A helical surface that mixes hydrophobic side chains with polar and charged ones poses a double problem: a binder must cover the greasy patches without stranding the polar groups that it takes away from water. The DUF3572 domain-containing protein from Hyphomicrobiaceae presents such a surface, and the binder here is a nanobody. All structures and effects on binding are predictions drawn from modelled interfaces, not measurements.

The target sequence is: MKKLKLSHEEAEIIGIQALTFIASDPAQLERFAINTGVSAESLRQRAGTSEILLACLGELLRNEPDLLMFCANSDIPPESIQIAEAVLVGTIRDAE

The starting nanobody is: EVQLVESGGGLVQAGGSLRLSCVASGIGANLDETAWYRQPPGNERDWVATIVGSFISYADSVKGRFTVSRDNAKNTLYLQMNSLEPEDTATYYCWDIDRNIWGQGTLVTVSS

Here is the predicted structure of the unmutated complex.
């Protein structure tokens, strides 16, 4: 299987799309908050930061039905989601 | 179809202020799920701020200096930029996240 490569910008865009997907469904947002420990207040203040985007991608990766729905709605290959997560992990390390 | 047009860019000295506008037009246009991005010359686009419903957040590099506001009656998103630094020099874009539509951008140049 050939591995896709994503730029930081591409990974960030996928992450923000994932955030929007999660935030638009109250039940999904509730599961996100429970599973990640990220409160609604923290999300309001930090949405779009790499840490929040990573939490969103991780939550989708842990819930395959949501992951597949997201990917179908966004026209993003499911394999790109894990790649985006890895790129954003690198971004946090680089930002010191 | 929905279109986004940014405006308000220009040349400003460090420490100055600018307010950018993003006007959404077209049937069904709204700004409920929108972001501001910027592209410094020769670089990838960098995230600036995200607006999703009532959630508004900022990149650490602009927090406290930039403020987003929205006028839904006018389908306009604003970015108030204060205490500008040369590192803020970039073309600024608004992005309709749900529709995946980008504006054409407005250039901001901050001189030292």
């Amino acid at each position: 299987m050939k591995k896709l490569k994503l730029s930081h910008e591409e990974a960030e865009i996928i992450g923000i799309q994932a955030l929007t997907f999660i935030a638009s469904d109250p039940a999904q947002l509730e599961r996100f908050a429970i599973n990640t420990g990220v409160s609604a207040e923290s999300l309001r203040q930090r949405a779009g930061t790499s840490e929040i985007l990573l939490a969103c991608l991780g939550e989708l990766l842990r819930n395959e039905p949501d992951l597949l729905m997201f990917c179908a709605n966004s026209d993003i290959p499911p394999e790109s989601i894990q790649i985006a997560e890895a790129v954003l992990v690198g971004t946090i390390r680089d930002a010191e | 179809e929905v279109q986004l047009v940014e405006s308000g860019g220009g040349l400003v000295q460090a420490g100055g202020s600018l307010r950018l506008s993003c006007v959404a037009s077209g049937i069904g246009a709204n700004l409920d799920e929108t972001a501001w991005y910027r592209q410094p010359p020769g670089n990838e686009r960098d995230w600036v701020a995200t607006i999703v419903g009532s959630f508004i957040s900022y990149a650490d590099s602009v927090k406290g200096r930039f403020t987003v506001s929205r006028d839904n009656a006018k389908n306009t998103l604003y970015l108030q930029m204060n205490s500008l630094e040369p590192e803020d020099t970039a073309t600024y874009y608004c992005w309709d996240i749900d529709r995946n539509i980008w504006g054409q951008g407005t250039l901001v140049t901050v001189s030292s």

Residues are numbered sequentially along each chain, not by an antibody convention. Each trial mutates the incumbent, the best design so far, and is compared with it. The first incumbent is the starting nanobody, which cannot be placed reliably on the target.

Trial 1 combines I56T in CDR2 with N100D in CDR3, and comes out behind in the prediction. The mutations add a hydroxyl and a negative charge, but neither design has a dependable pose, so contacts cannot explain the loss.

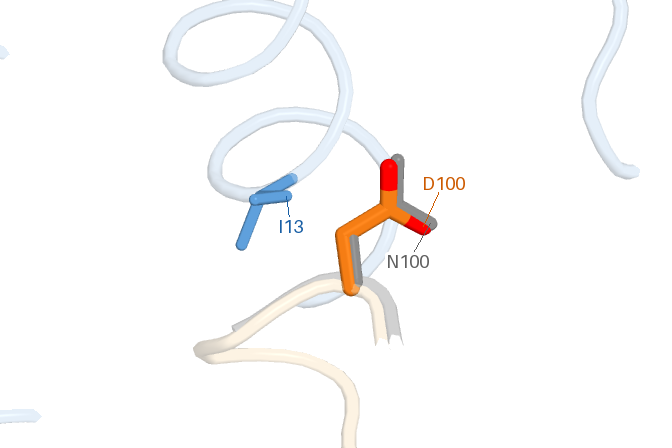
N100D near target Ile13, with the old binder laid onto the new pose, the old side chain gray, the new one orange and the target blue. Throughout, dashed lines are the polar contacts of just the one model drawn; a bond that most other predictions lack is treated as absent in the text.

Trial 2, W95F in CDR3, is predicted to bind worse. Phenylalanine keeps an aromatic ring but offers less surface than tryptophan. That may matter, although the placement of both designs is too uncertain to say.

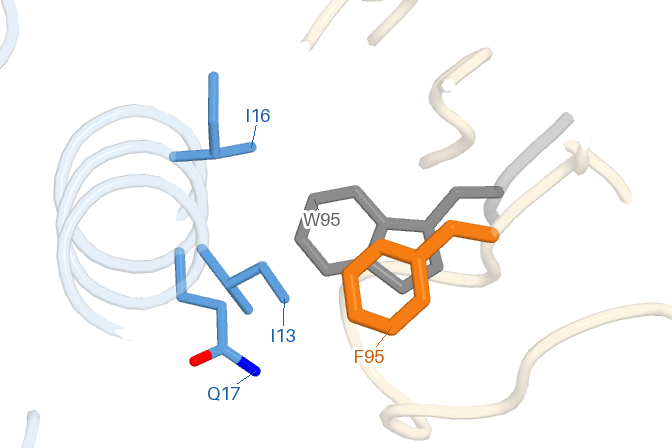
W95F beside target Ile13, Ile16 and Gln17.

Trial 3 makes V52L in CDR2, and predicted binding is greatly improved. The nanobody now takes a well-defined position, with Leu52 resting against target Arg44 and Ala47. Leucine is one carbon larger than valine and plausibly fills space that valine leaves open. This variant becomes the incumbent.

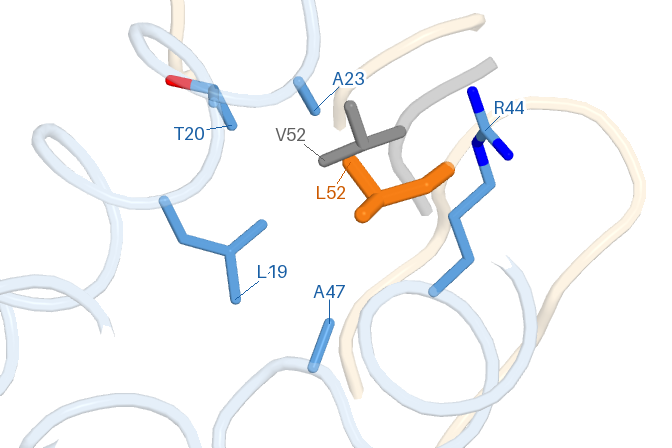
V52L among target Leu19, Thr20, Ala23, Arg44 and Ala47.

Trial 4, S57L in CDR2, is predicted to destabilize the complex severely. Ser57 lies against target Arg46 and hydrogen-bonds to the backbone of Ala47. Leucine gives up these interactions for nonpolar contact with target Leu19 and Ala47, and the nanobody shifts. New contacts form with target Ile13, Ile16 and Thr20, but binder Tyr37 and Thr50 lose their hydrogen bonds to target Glu12 and Ala47, respectively. The added bulk appears to unseat the binder.

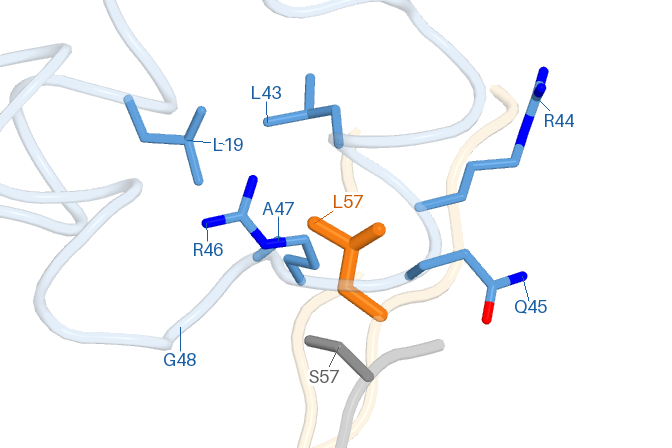
S57L with target Leu19 and the stretch from Leu43 to Gly48.

Trial 5 introduces E33F in CDR1 and is predicted to be highly damaging. Glu33 sits against target Thr20, whereas the phenylalanine variant has no reliable placement. A rigid, nonpolar ring may fit poorly where a flexible, charged side chain is accommodated.

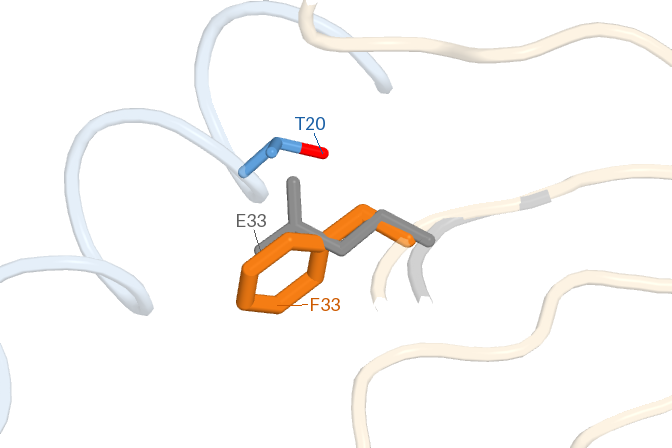
E33F next to target Thr20.

Trial 6 pairs I56D with S57Y, and predicted binding is reduced. Ile56 only grazes target Gln45, and aspartate finds no lasting partner. Tyr57 reaches target Leu19, Ala47 and Gly48, but the hydrogen bonds from binder Ser57 and Thr50 to the Ala47 backbone disappear. The resemblance to S57L suggests crowding, though the two mutations cannot be judged separately.

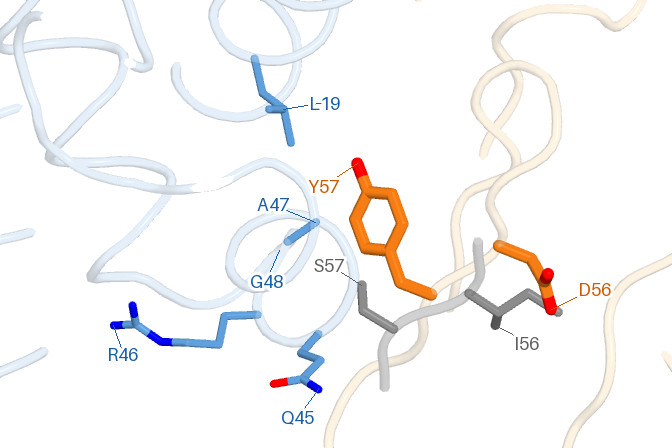
I56D and S57Y with target Leu19 and Gln45 to Gly48.

Trial 7, L52I with S57G, comes out ahead in the prediction. Where Leu52 meets target Arg44 and Ala47, Ile52 lies against Leu19 and Thr20. Gly57 hydrogen-bonds to target Ala47 from backbone to backbone. Binder Phe55 gains contact with target Ala23 and Leu29, and binder Trp47 with target Ile16, although binder Glu44 and Thr50 lose hydrogen bonds. Different branching at 52 and the absence of a side chain at 57 may together let CDR2 settle more snugly. Both mutations are carried forward.

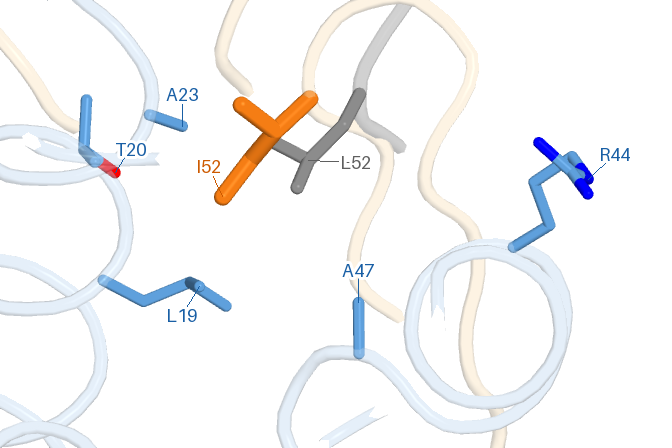
L52I among target Leu19, Thr20, Ala23, Arg44 and Ala47.

Trial 8 makes I97T in CDR3, which is predicted to be advantageous. Ile97 touches target Ile16, Gln17 and Thr20. Threonine keeps the Ile16 contact and forms a hydrogen bond to Thr20, while binder Trp47 loses touch with target Ala47. The likely benefit is that threonine retains a branched shape while giving the target's hydroxyl a partner. Thr97 joins the incumbent.

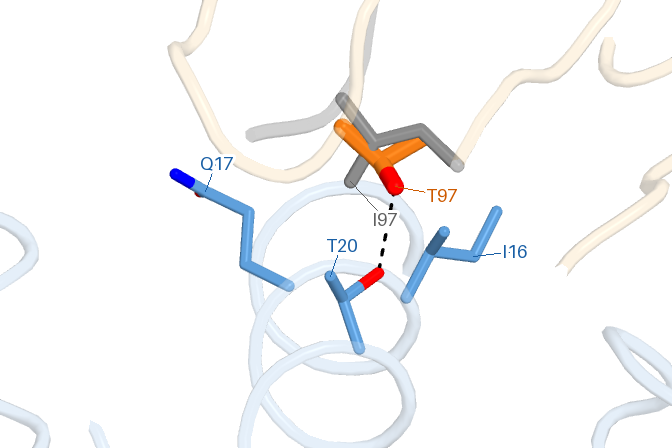
I97T beside target Ile16, Gln17 and Thr20.

Trial 9, I56L, leaves predicted binding essentially unchanged. Both residues use their backbone to hydrogen-bond with the target backbone between Leu43 and Ala47, which probably explains the tolerance. Target Arg44 drops out of this network and loses contact with binder Phe55, at no evident cost. The incumbent keeps Ile56.

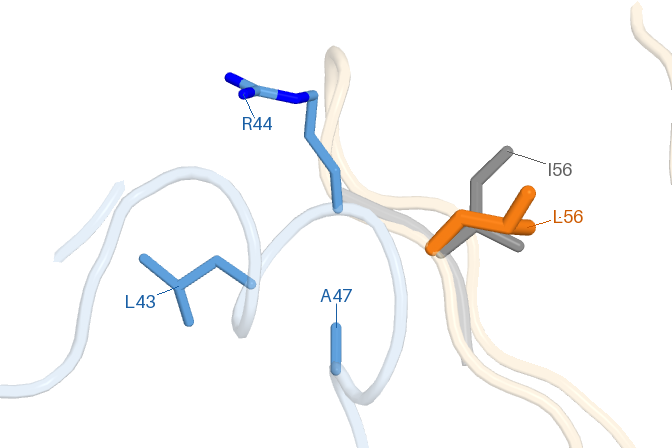
I56L near target Leu43, Arg44 and Ala47.

Trial 10 combines S54G and G57M in CDR2, and is predicted to bind far worse. In the incumbent, Ser54 merely brushes target Arg44, while Gly57 bonds to the Ala47 backbone. The variant has no trustworthy pose. Bulk at 57 is a reasonable suspect, given S57L, but glycine at 54 could also loosen the loop.

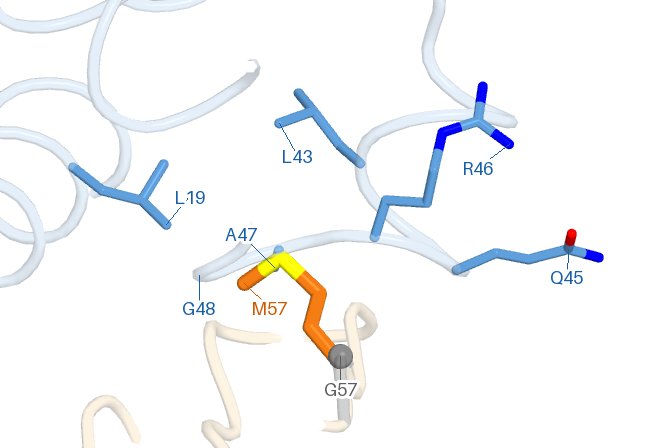
G57M, laid onto the earlier design's pose, with target Leu19, Leu43 and Gln45 to Gly48.

Trial 11, N100F, comes out far behind in the prediction. Asn100 makes only glancing contact with target Gln17, yet with phenylalanine the nanobody can no longer be positioned with confidence. So faint a contact does not account for so large a loss.

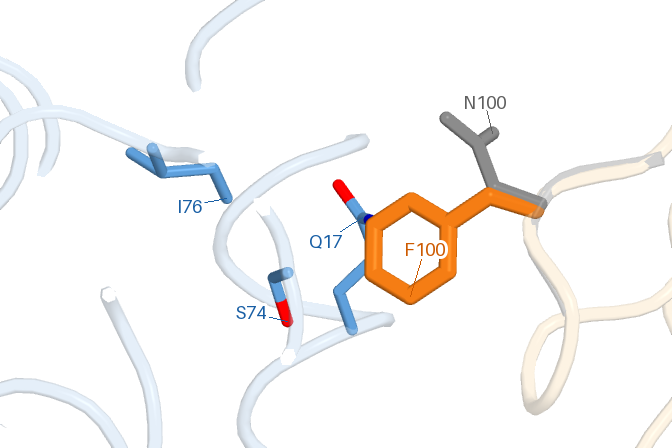
N100F, laid onto the earlier design's pose, with target Gln17, Ser74 and Ile76.

Trial 12 makes S54T and F55Y, and the pair is predicted to be tolerated, with no clear gain. Thr54 skims target Arg44 as serine does, and Tyr55 occupies the same patch as phenylalanine, formed by target Ala23, Leu29, Leu43 and Arg44. The shared ring seems to be what counts. The incumbent stands.

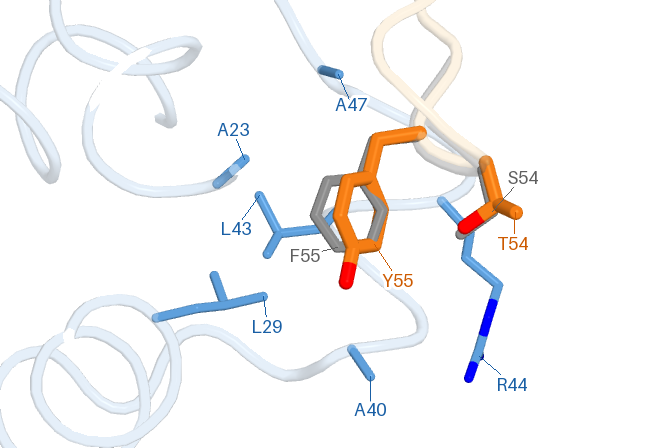
S54T and F55Y with target Ala23, Leu29, Leu43 and Arg44.

Trial 13 joins G57Y to T97Q, and predicted binding is sharply reduced. The incumbent's residues hydrogen-bond to target Ala47 and Thr20, respectively, but the variant's placement is too uncertain to assign contacts. Both replacements are larger, and either could obstruct a close approach.

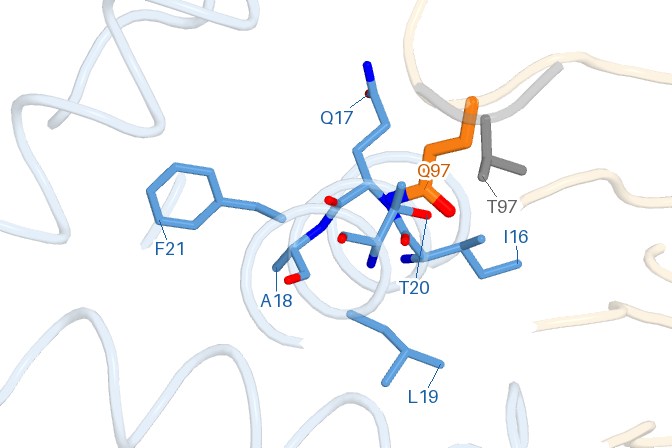
T97Q, laid onto the earlier design's pose, with target Ile16 to Phe21.

Trial 14, F55Q, is predicted to destabilize the complex greatly. Phe55 covers target Ala23, Leu29, Leu43 and Arg44, and with glutamine no well-defined pose remains. Since tyrosine is accommodated here, the probable cause is the loss of a broad ring over a largely hydrophobic patch.

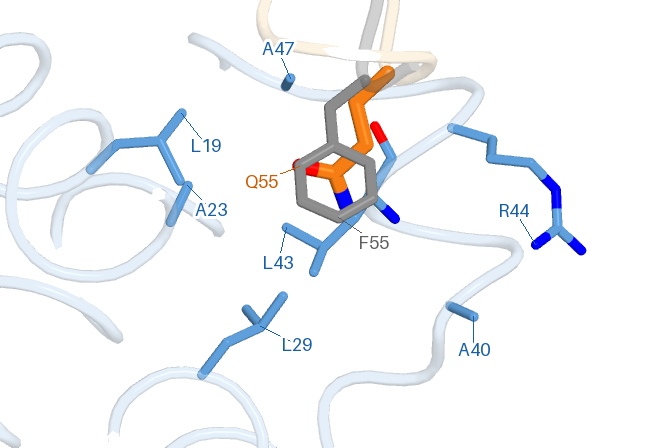
F55Q, laid onto the earlier design's pose, with target Ala23, Leu29, Leu43 and Arg44.

Trial 15 introduces T50S in CDR2 and is predicted to bind worse. Either residue only lightly touches target Ile16, Ala47 and Gly48, but with serine, binder Ile52 loses its contact with target Thr20. Threonine's methyl group may therefore act indirectly, by supporting nearby binder residues.

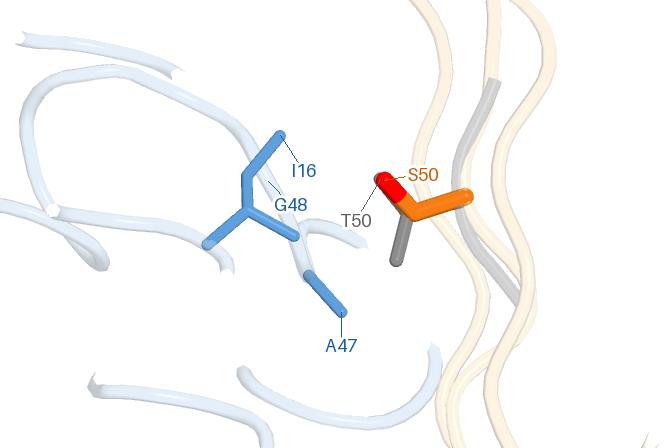
T50S near target Ile16, Ala47 and Gly48.

Trial 16, T97N, is predicted to be severely damaging. Thr97 rests on target Ile16 and hydrogen-bonds to Thr20, whereas the asparagine variant cannot be placed reliably. Polarity alone is apparently insufficient. Threonine and isoleucine both branch at the beta carbon and both support a defined pose, suggesting that shape and nonpolar contact matter too.

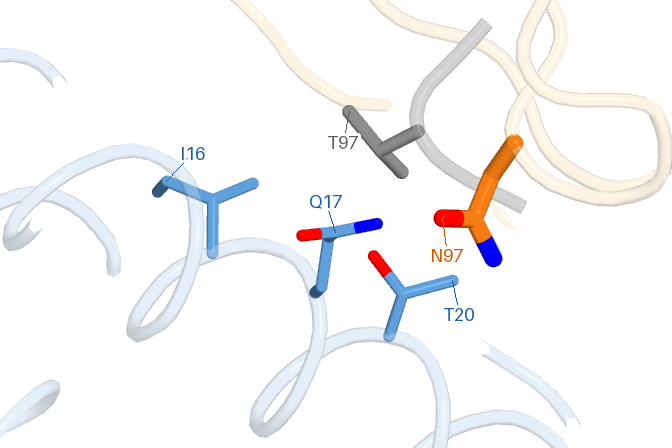
T97N beside target Ile16, Gln17 and Thr20.

Trial 17 makes D98S in CDR3, and predicted binding is about the same. Aspartate and serine each make marginal contact with target Thr20, so the charge seems to contribute little. The mutation is not kept.

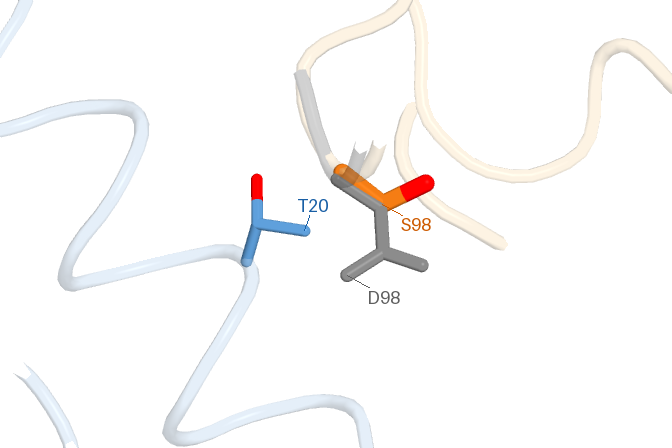
D98S next to target Thr20.

The best design overall is the incumbent from trial 8, which carries V52I, S57G and I97T relative to the start. It is predicted to bind far better than the starting nanobody, through a confidently modelled interface.

Its sequence is: EVQLVESGGGLVQAGGSLRLSCVASGIGANLDETAWYRQPPGNERDWVATIIGSFIGYADSVKGRFTVSRDNAKNTLYLQMNSLEPEDTATYYCWDTDRNIWGQGTLVTVSS

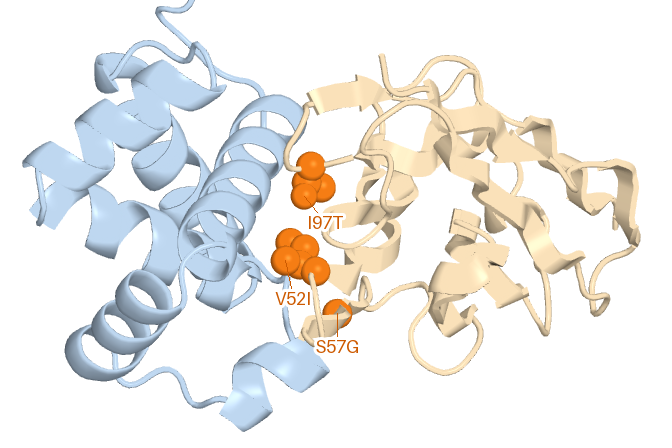
The final complex, with the target pale blue, the binder pale orange and the side chains that differ from the start as orange spheres.

The predictions favor a binder whose CDR2 combines hydrophobic cover with a close backbone fit. An aromatic ring at binder position 55 suits the patch around target Leu29 and Leu43, and position 52 prefers an aliphatic side chain larger than valine. Positions 56 and 57 pair with the target backbone, with isoleucine or leucine at 56 and a very small residue at 57, best seen as glycine alongside Ile52. In CDR3, threonine at 97 serves both target Ile16 and Thr20.

Around these positions, binder Trp95 lies over target Ile13, Ile16 and Gln17, and binder Glu33 meets target Thr20. The framework, untested by mutation, also takes part in the model: Tyr37 hydrogen-bonds to target Glu12, Arg45 forms a salt bridge with target Glu9, and Trp47 and Trp102 cover target Ile16 and Ile13, respectively. The predictions disfavor bulk at binder position 57, amide side chains at 55 or 97, phenylalanine at 33 or 100, and trimming Thr50 or Trp95.